# Side-chain substitutions in a minibinder designed against YbaQ

Target, the bacterial putative HTH-type transcriptional regulator YbaQ: MSETDTRVSHPGLILKASFMDPLGISINRLARLIHVPPNRISAIVNGKRAITADTALRLERFFGIAAKNWMHLQADYDLDVERRESWLKIAASITPGNKKA

Starting design, an 88-residue minibinder: SLSEEEREENKEKAYRILLFLFKKNPELAEELLNAPEDERGVDISKFSPKLRKMVEGIMYLLDLTEEEMEEVLREVKEELRRRRREAQ

Predicted starting complex, target first:
Amino acid sequence: MSETDTRVSHPGLILKASFMDPLGISINRLARLIHVPPNRISAIVNGKRAITADTALRLERFFGIAAKNWMHLQADYDLDVERRESWLKIAASITPGNKKA
Amino acid sequence: SLSEEEREENKEKAYRILLFLFKKNPELAEELLNAPEDERGVDISKFSPKLRKMVEGIMYLLDLTEEEMEEVLREVKEELRRRRREAQ
Repeated sequence: MSETDTRVSHPGLILKASFMDPLGISINRLARLIHVPPNRISAIVNGKRAITADTALRLERFFGIAAKNWMHLQADYDLDVERRESWLKIAASITPGNKKA
Repeated sequence: SLSEEEREENKEKAYRILLFLFKKNPELAEELLNAPEDERGVDISKFSPKLRKMVEGIMYLLDLTEEEMEEVLREVKEELRRRRREAQ
């Protein structure tokens, strides 16, 4: 039985659903337009590869959305995934530094 | 958290981006033009899955609330209507 999940979306899904699909831009065409390998765009839109700073700057140039917005989305996604996968182990192994002696 | 000035800037960005996207996708533009409105703006809960995904992605990218996006969409809808009248 699954519970409702408020997972952070991978920014590549936003790239696809909010930009590529409405504009009718294929993976191959976007790759050519921003001068990256098609495999990079494919992996990003399928949530398998991070949007790096290099890719974010290319997306900023082409779509006009500041690279920092793409990077913030990527950071939010990375933290969400890592928290869900590793938080219990991380918290169990580290004593908070703000505890009093 | 964003200042009111930053939030207004993001609404302006959303307005420009949405106008561009709707200009390129007449089917989604028609859905917006037919969408119900209230005093807050366009009711995005009534959108098709495709339009809702597009709008929600932009909301998340620009850190807009649903209320802010509904207001922006009302303005976009009005501008799309104005442009159709001028084209006739």

All structures and effects on binding described here were computed, and none was measured.

The site was a largely hydrophobic surface formed by target helices and adjoining loops. From binder helix 1, I17 rested on target F19 and I65, while F20, L21 and K24 gathered around target L23. In the following loop, binder N25 hydrogen-bonded to the backbone of target P22.

From binder helix 3, L61 lay against target F19, I65, N69, W70 and L73. Binder M54 touched target S18 and P22, and its backbone hydrogen-bonded to S18. Binder Y60 contacted target V8, I14 and L73 and formed a hydrogen bond with D76.

All substitutions were in the binder. Each mutant was built on, and compared with, the best design up to that point, called the reference.

## Positions near target I65 and N69

K13Q, in helix 1, had a large positive predicted effect. The lysine had made no stable contact with the target, whereas the glutamine hydrogen-bonded to the backbone of target A66. Binder I17 also gained contact with target F63, and binder L62 with target N69. A neutral amide, shorter than lysine, may have been better suited to the backbone of this loop, settling the neighboring side chains against the target. This mutant became the reference.

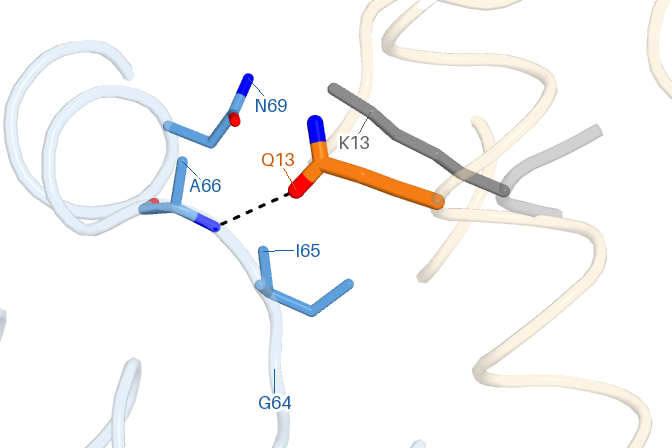
K13Q near target G64, I65, A66 and N69, with the old side chain in gray, the new one in orange and target residues in blue. Each close-up shows one of several predicted models, with close polar atoms joined by dashes; the discussion ignores those that don't recur across predictions.

L62Y, in helix 3, was predicted to impair binding and was not kept. Leucine had touched target I65 and N69, but tyrosine retained only N69. The bond from binder Q13 to target A66 and the contact of binder I17 with target F63 also disappeared. A new hydrogen bond between the binder L61 backbone and target N69 apparently did not compensate, suggesting that the ring fitted poorly beside the loop.

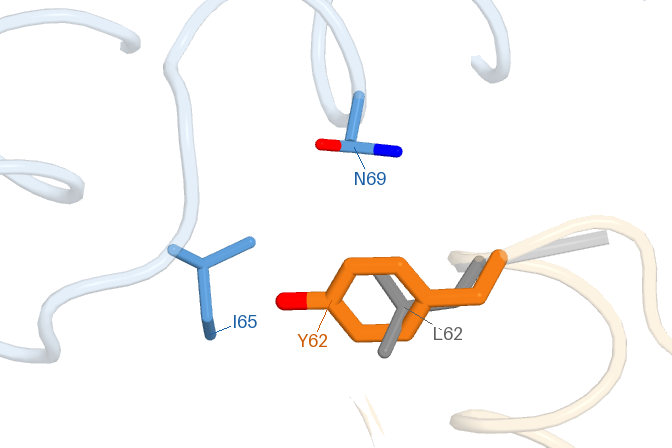
L62Y with target I65 and N69.

## The edge at target P22 and L23

L21M, in helix 1, left predicted binding about the same, and the reference stood. Methionine kept the leucine's contact with target L23 and also reached F19, while binder K50 met target P22 and binder I58 met target F19. However, binder F20 lost target L23, and binder M54 lost its packing and backbone hydrogen bond with target S18. The flexible side chain seemed to redistribute contacts without a net benefit.

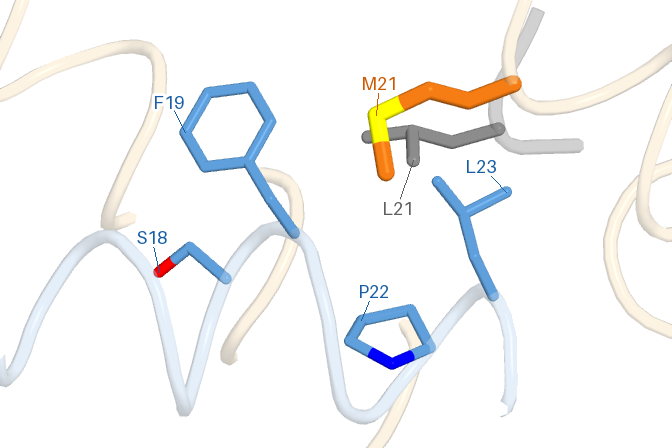
L21M with target S18, F19, P22 and L23.

The predicted effect of the loop substitution N25S was negative. Asparagine had hydrogen-bonded to the backbone of target P22, which serine only grazed. Serine can also donate a hydrogen bond, but it was probably too short to span this gap. Asparagine was retained.

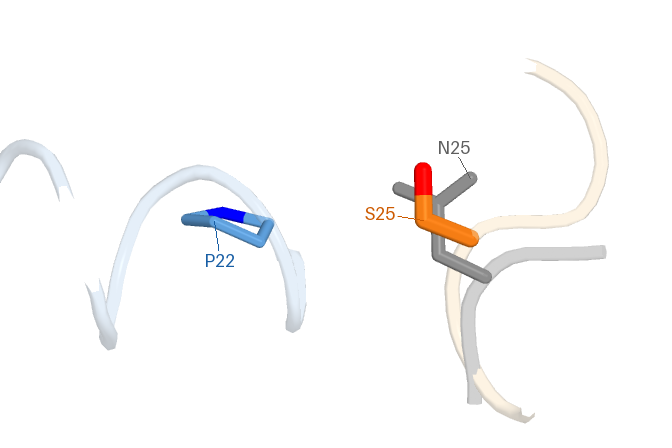
N25S beside target P22.

L21Y was predicted to impair binding severely and was discarded. Where leucine had touched only target L23, tyrosine contacted S18, F19, P22 and L23 and hydrogen-bonded to the backbones of S18 and F19. Meanwhile, binder I17 lost target F19, and binder M54 lost its interactions with target S18. Because the M54 losses had been tolerated in L21M, the likelier costs were the disturbance of I17 and the accommodation of a bulky, polar-tipped ring.

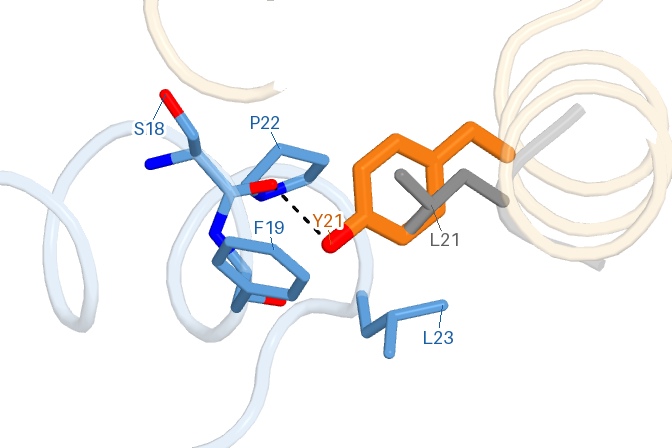
L21Y with target S18, F19, P22 and L23.

## The surface around target S18 and F19

G57A, in helix 3, had a large negative predicted effect, so glycine stayed. Like glycine, alanine made only marginal contact with target I14 and S18. Elsewhere, target S18 lost its contact with binder M54 and its hydrogen bond to the binder K53 backbone, and binder I17 separated from target F63. Alanine usually stabilizes a helix, but here even a methyl group may have hindered the close approach of the two proteins.

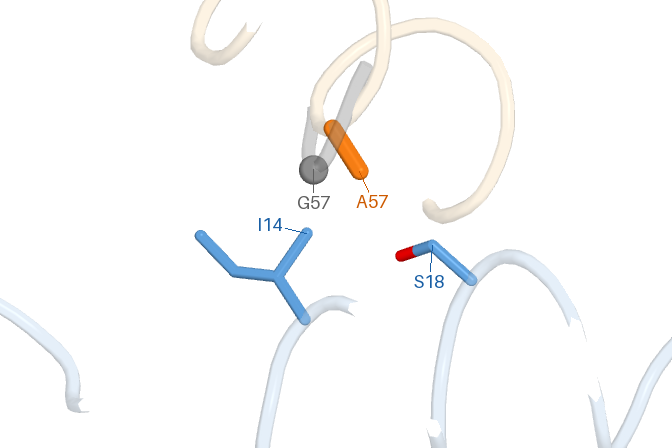
G57A opposite target I14 and S18.

With G57L, the predicted effect was also strongly negative, and the reference was unchanged. The leucine could not be placed reliably, so no specific contacts could explain the result. It was nevertheless consistent with a shortage of room where glycine had faced target I14 and S18.

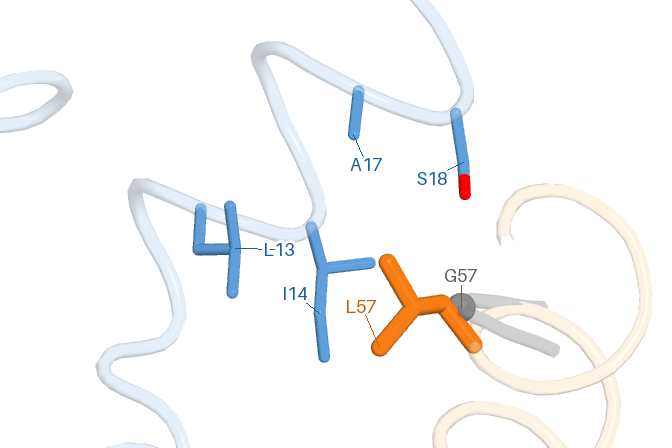
G57L with target L13, I14, A17 and S18.

L21I was predicted to improve binding. Isoleucine contacted target L23 just as leucine had, and the differences lay elsewhere. Binder Q13 gained packing against target I65 and binder I58 against target F19, although the binder K53 backbone lost its bond to target S18. The compact, β-branched side chain may have let both helices seat better, but its own contacts did not explain the gain. The mutant, now carrying K13Q and L21I, became the reference.

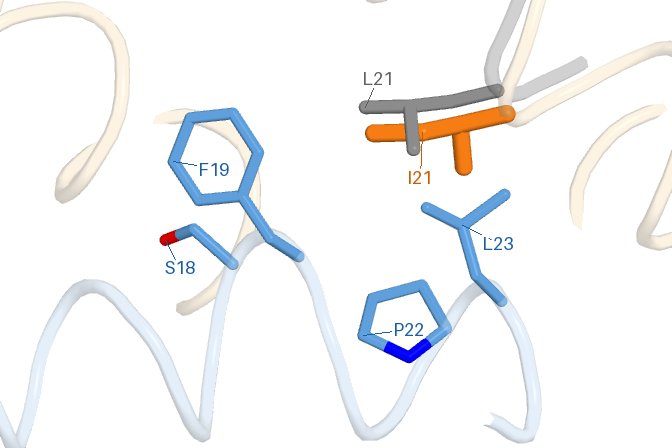
L21I with target S18, F19, P22 and L23.

The predicted effect of L61M, in helix 3, was neutral. Methionine reproduced the leucine's contacts with target F19, I65, N69, W70 and L73, suggesting that this patch accepted either nonpolar chain of similar size. Binder Y60 regained a hydrogen bond to target D76 that the reference lacked, while binder I58 lost target F19. Leucine was kept.

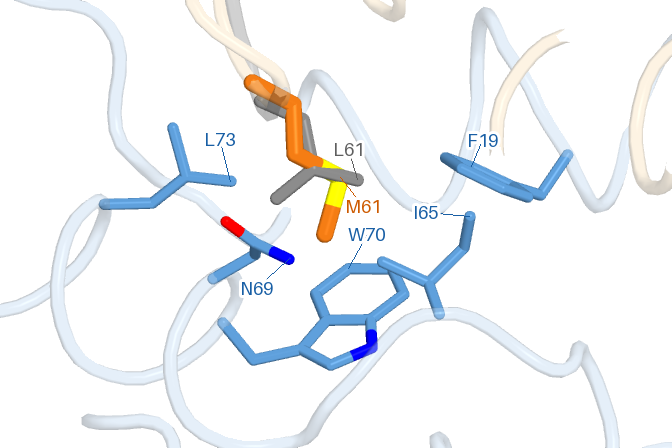
L61M among target F19, I65, N69, W70 and L73.

M54H, on the same helix, was predicted to impair binding greatly and was not adopted. Histidine preserved the backbone hydrogen bond to target S18 and the contact with P22, but no longer packed against S18. It added a hydrogen bond to the target A17 backbone, and binder I21 gained contact with target P22. A rigid, polar ring was probably a poor replacement for nonpolar packing here, despite the extra bond.

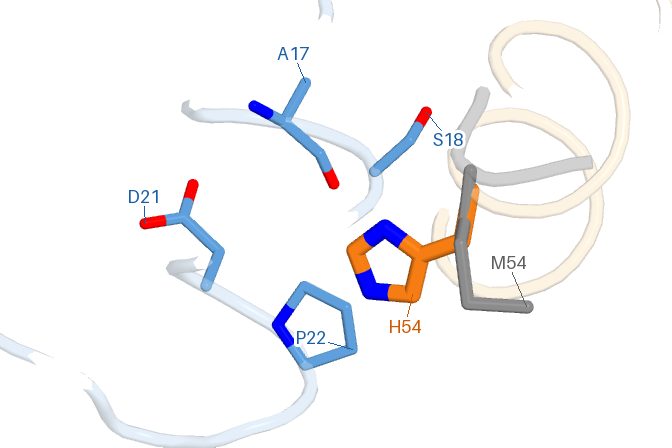
M54H with target A17, S18, D21 and P22.

## The helix 3 face and the periphery

Y60Q had a positive predicted effect. In the reference, tyrosine had rested on target I14 and L73. Glutamine kept these contacts and added hydrogen bonds to both the backbone and the side chain of target S9. As at binder position 13, an amide appeared to suit the polar groups of a target loop, while its methylene groups could still supply packing. Y60Q joined K13Q and L21I in the reference.

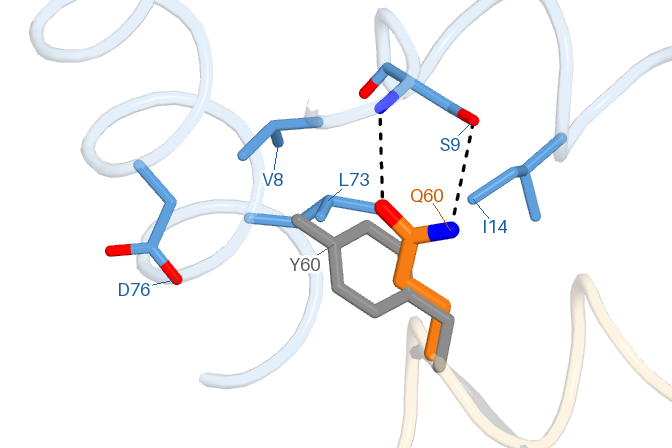
Y60Q with target V8, S9, I14, L73 and D76.

V72I, in helix 4, made no appreciable difference to predicted binding and was not carried forward. Neither valine nor isoleucine engaged the target consistently. A hydrogen bond appeared between binder N10 and target N69, and binder Q60 packed against target S9, but these remote changes brought no evident advantage.

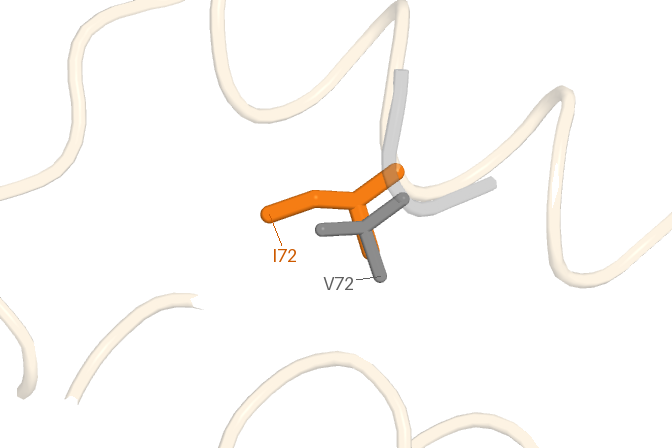
V72I, with no target residue near enough to be drawn.

Predicted binding was essentially unchanged by F20L, in helix 1. Leucine took over the phenylalanine's contact with target L23, suggesting that an aromatic ring was not required there. Binder I17 lost target F63 without apparent cost, so that loss alone was unlikely to account for the earlier negative effects. Phenylalanine remained in the reference.

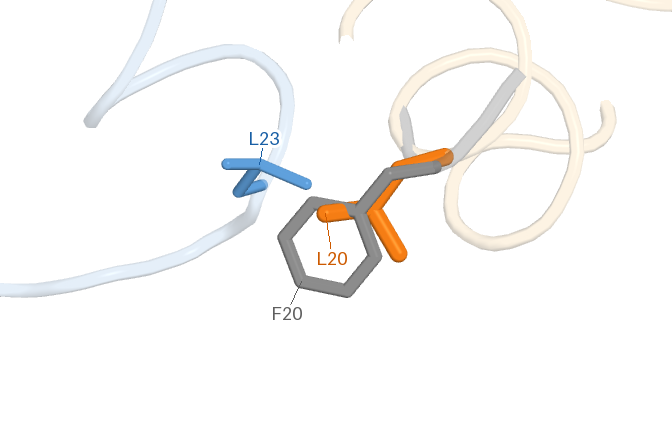
F20L beside target L23.

M54I was predicted neither to improve nor to impair binding, and methionine was retained. Unlike histidine, isoleucine kept the packing against both target S18 and P22, along with the backbone hydrogen bond to S18. Binder I17 lost target F63 and I65. In exchange, binder N10 bonded to target N69, and binder I21 and Q60 packed against target P22 and S9, respectively. The comparison with M54H suggested that nonpolar character mattered more here than exact shape.

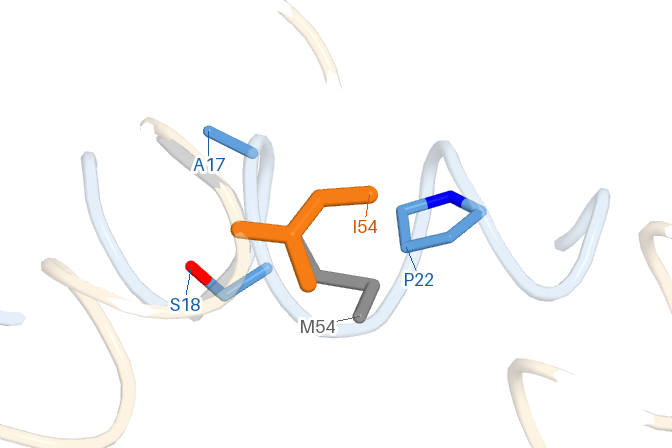
M54I with target A17, S18 and P22.

For G57F, the predicted effect was large and negative, and the mutant was set aside. Phenylalanine lay against target L13, I14 and A17, where glycine had only skimmed I14 and S18. Binder I58 shifted from target F19 to S18, binder L61 gained target I14, and binder K53 lost target A17. The ring probably displaced helix 3, in keeping with the lack of space inferred from alanine and leucine.

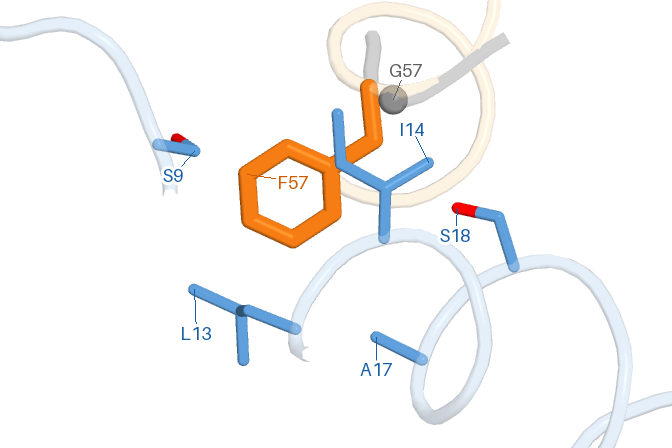
G57F with target S9, L13, I14, A17 and S18.

L62K was predicted to impair binding sharply, so leucine stayed. Lysine held on to target N69 but lost I65. Binder Q13 lost both its packing against target I65 and its bond to A66, and binder I17 lost target F63. The resemblance to L62Y suggested that leucine against I65 helped to support the adjacent helix 1 contacts. Placing a charge beside this nonpolar residue may have added to the penalty.

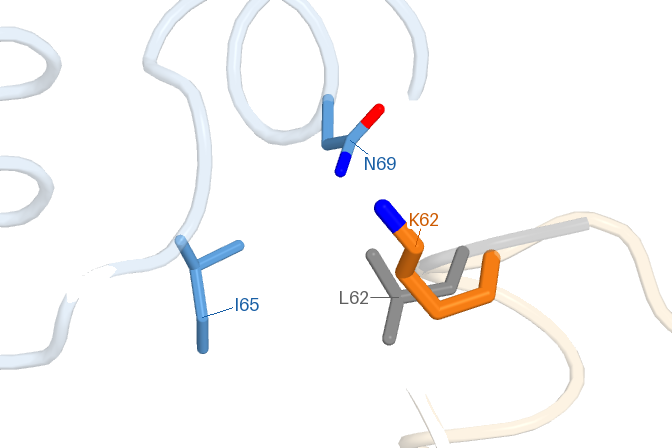
L62K with target I65 and N69.

K53L, in helix 3, had a neutral predicted effect and was not kept. Lysine and leucine both contacted target A17. The contact probably depended on the hydrocarbon portion of either side chain, with little contribution from the charge.

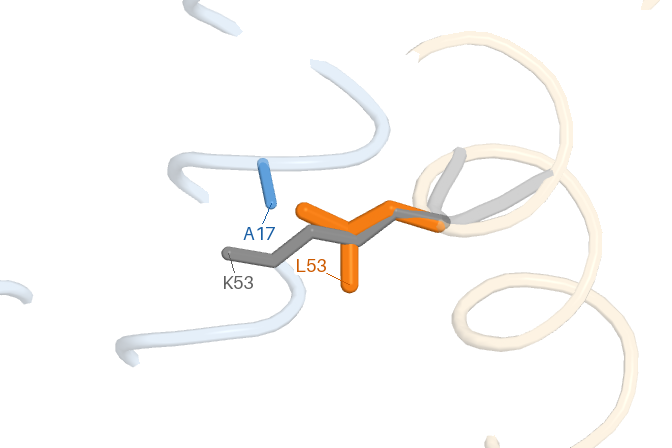
K53L beside target A17.

## The complete interface

The best design overall carried K13Q, L21I and Y60Q: SLSEEEREENKEQAYRILLFIFKKNPELAEELLNAPEDERGVDISKFSPKLRKMVEGIMQLLDLTEEEMEEVLREVKEELRRRRREAQ

Together, these substitutions were predicted to improve binding greatly over the starting design, and the interface was modelled with confidence. It also included a salt bridge between binder E6 and target K68, which no mutant tested directly.

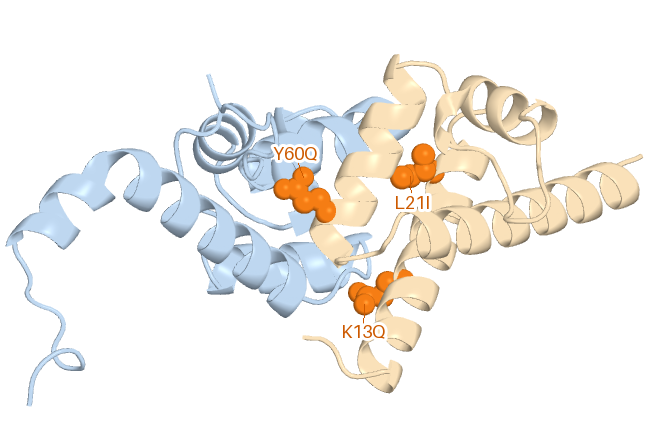
The final complex, with the target in pale blue, the binder in pale orange and the side chains changed by K13Q, L21I and Y60Q as orange spheres.

## What the YbaQ site favored

The predictions favored a nonpolar center bordered by hydrogen bonds. Binder I17, I58, L61 and L62 covered the surface around target F19 and I65, and binder F20, I21 and K24 surrounded target L23. At the border, amide side chains were preferred: glutamine at position 13 for the target A66 backbone, glutamine at 60 for target S9, and asparagine at 25 for the target P22 backbone.

Among the binder's packing positions, 21 did best with isoleucine and 62 with leucine. Position 54 accepted methionine or isoleucine, 61 leucine or methionine, 20 phenylalanine or leucine, and 53 lysine or leucine. Glycine at 57 was strongly preferred to every replacement tried.

The predictions disfavored adding a side chain at 57, shortening 25 to serine, or placing tyrosine at 21, histidine at 54, or tyrosine or lysine at 62. Several of these substitutions made new contacts and still fared worse, so an added contact was best judged together with its chemistry and its effect on the rest of the interface.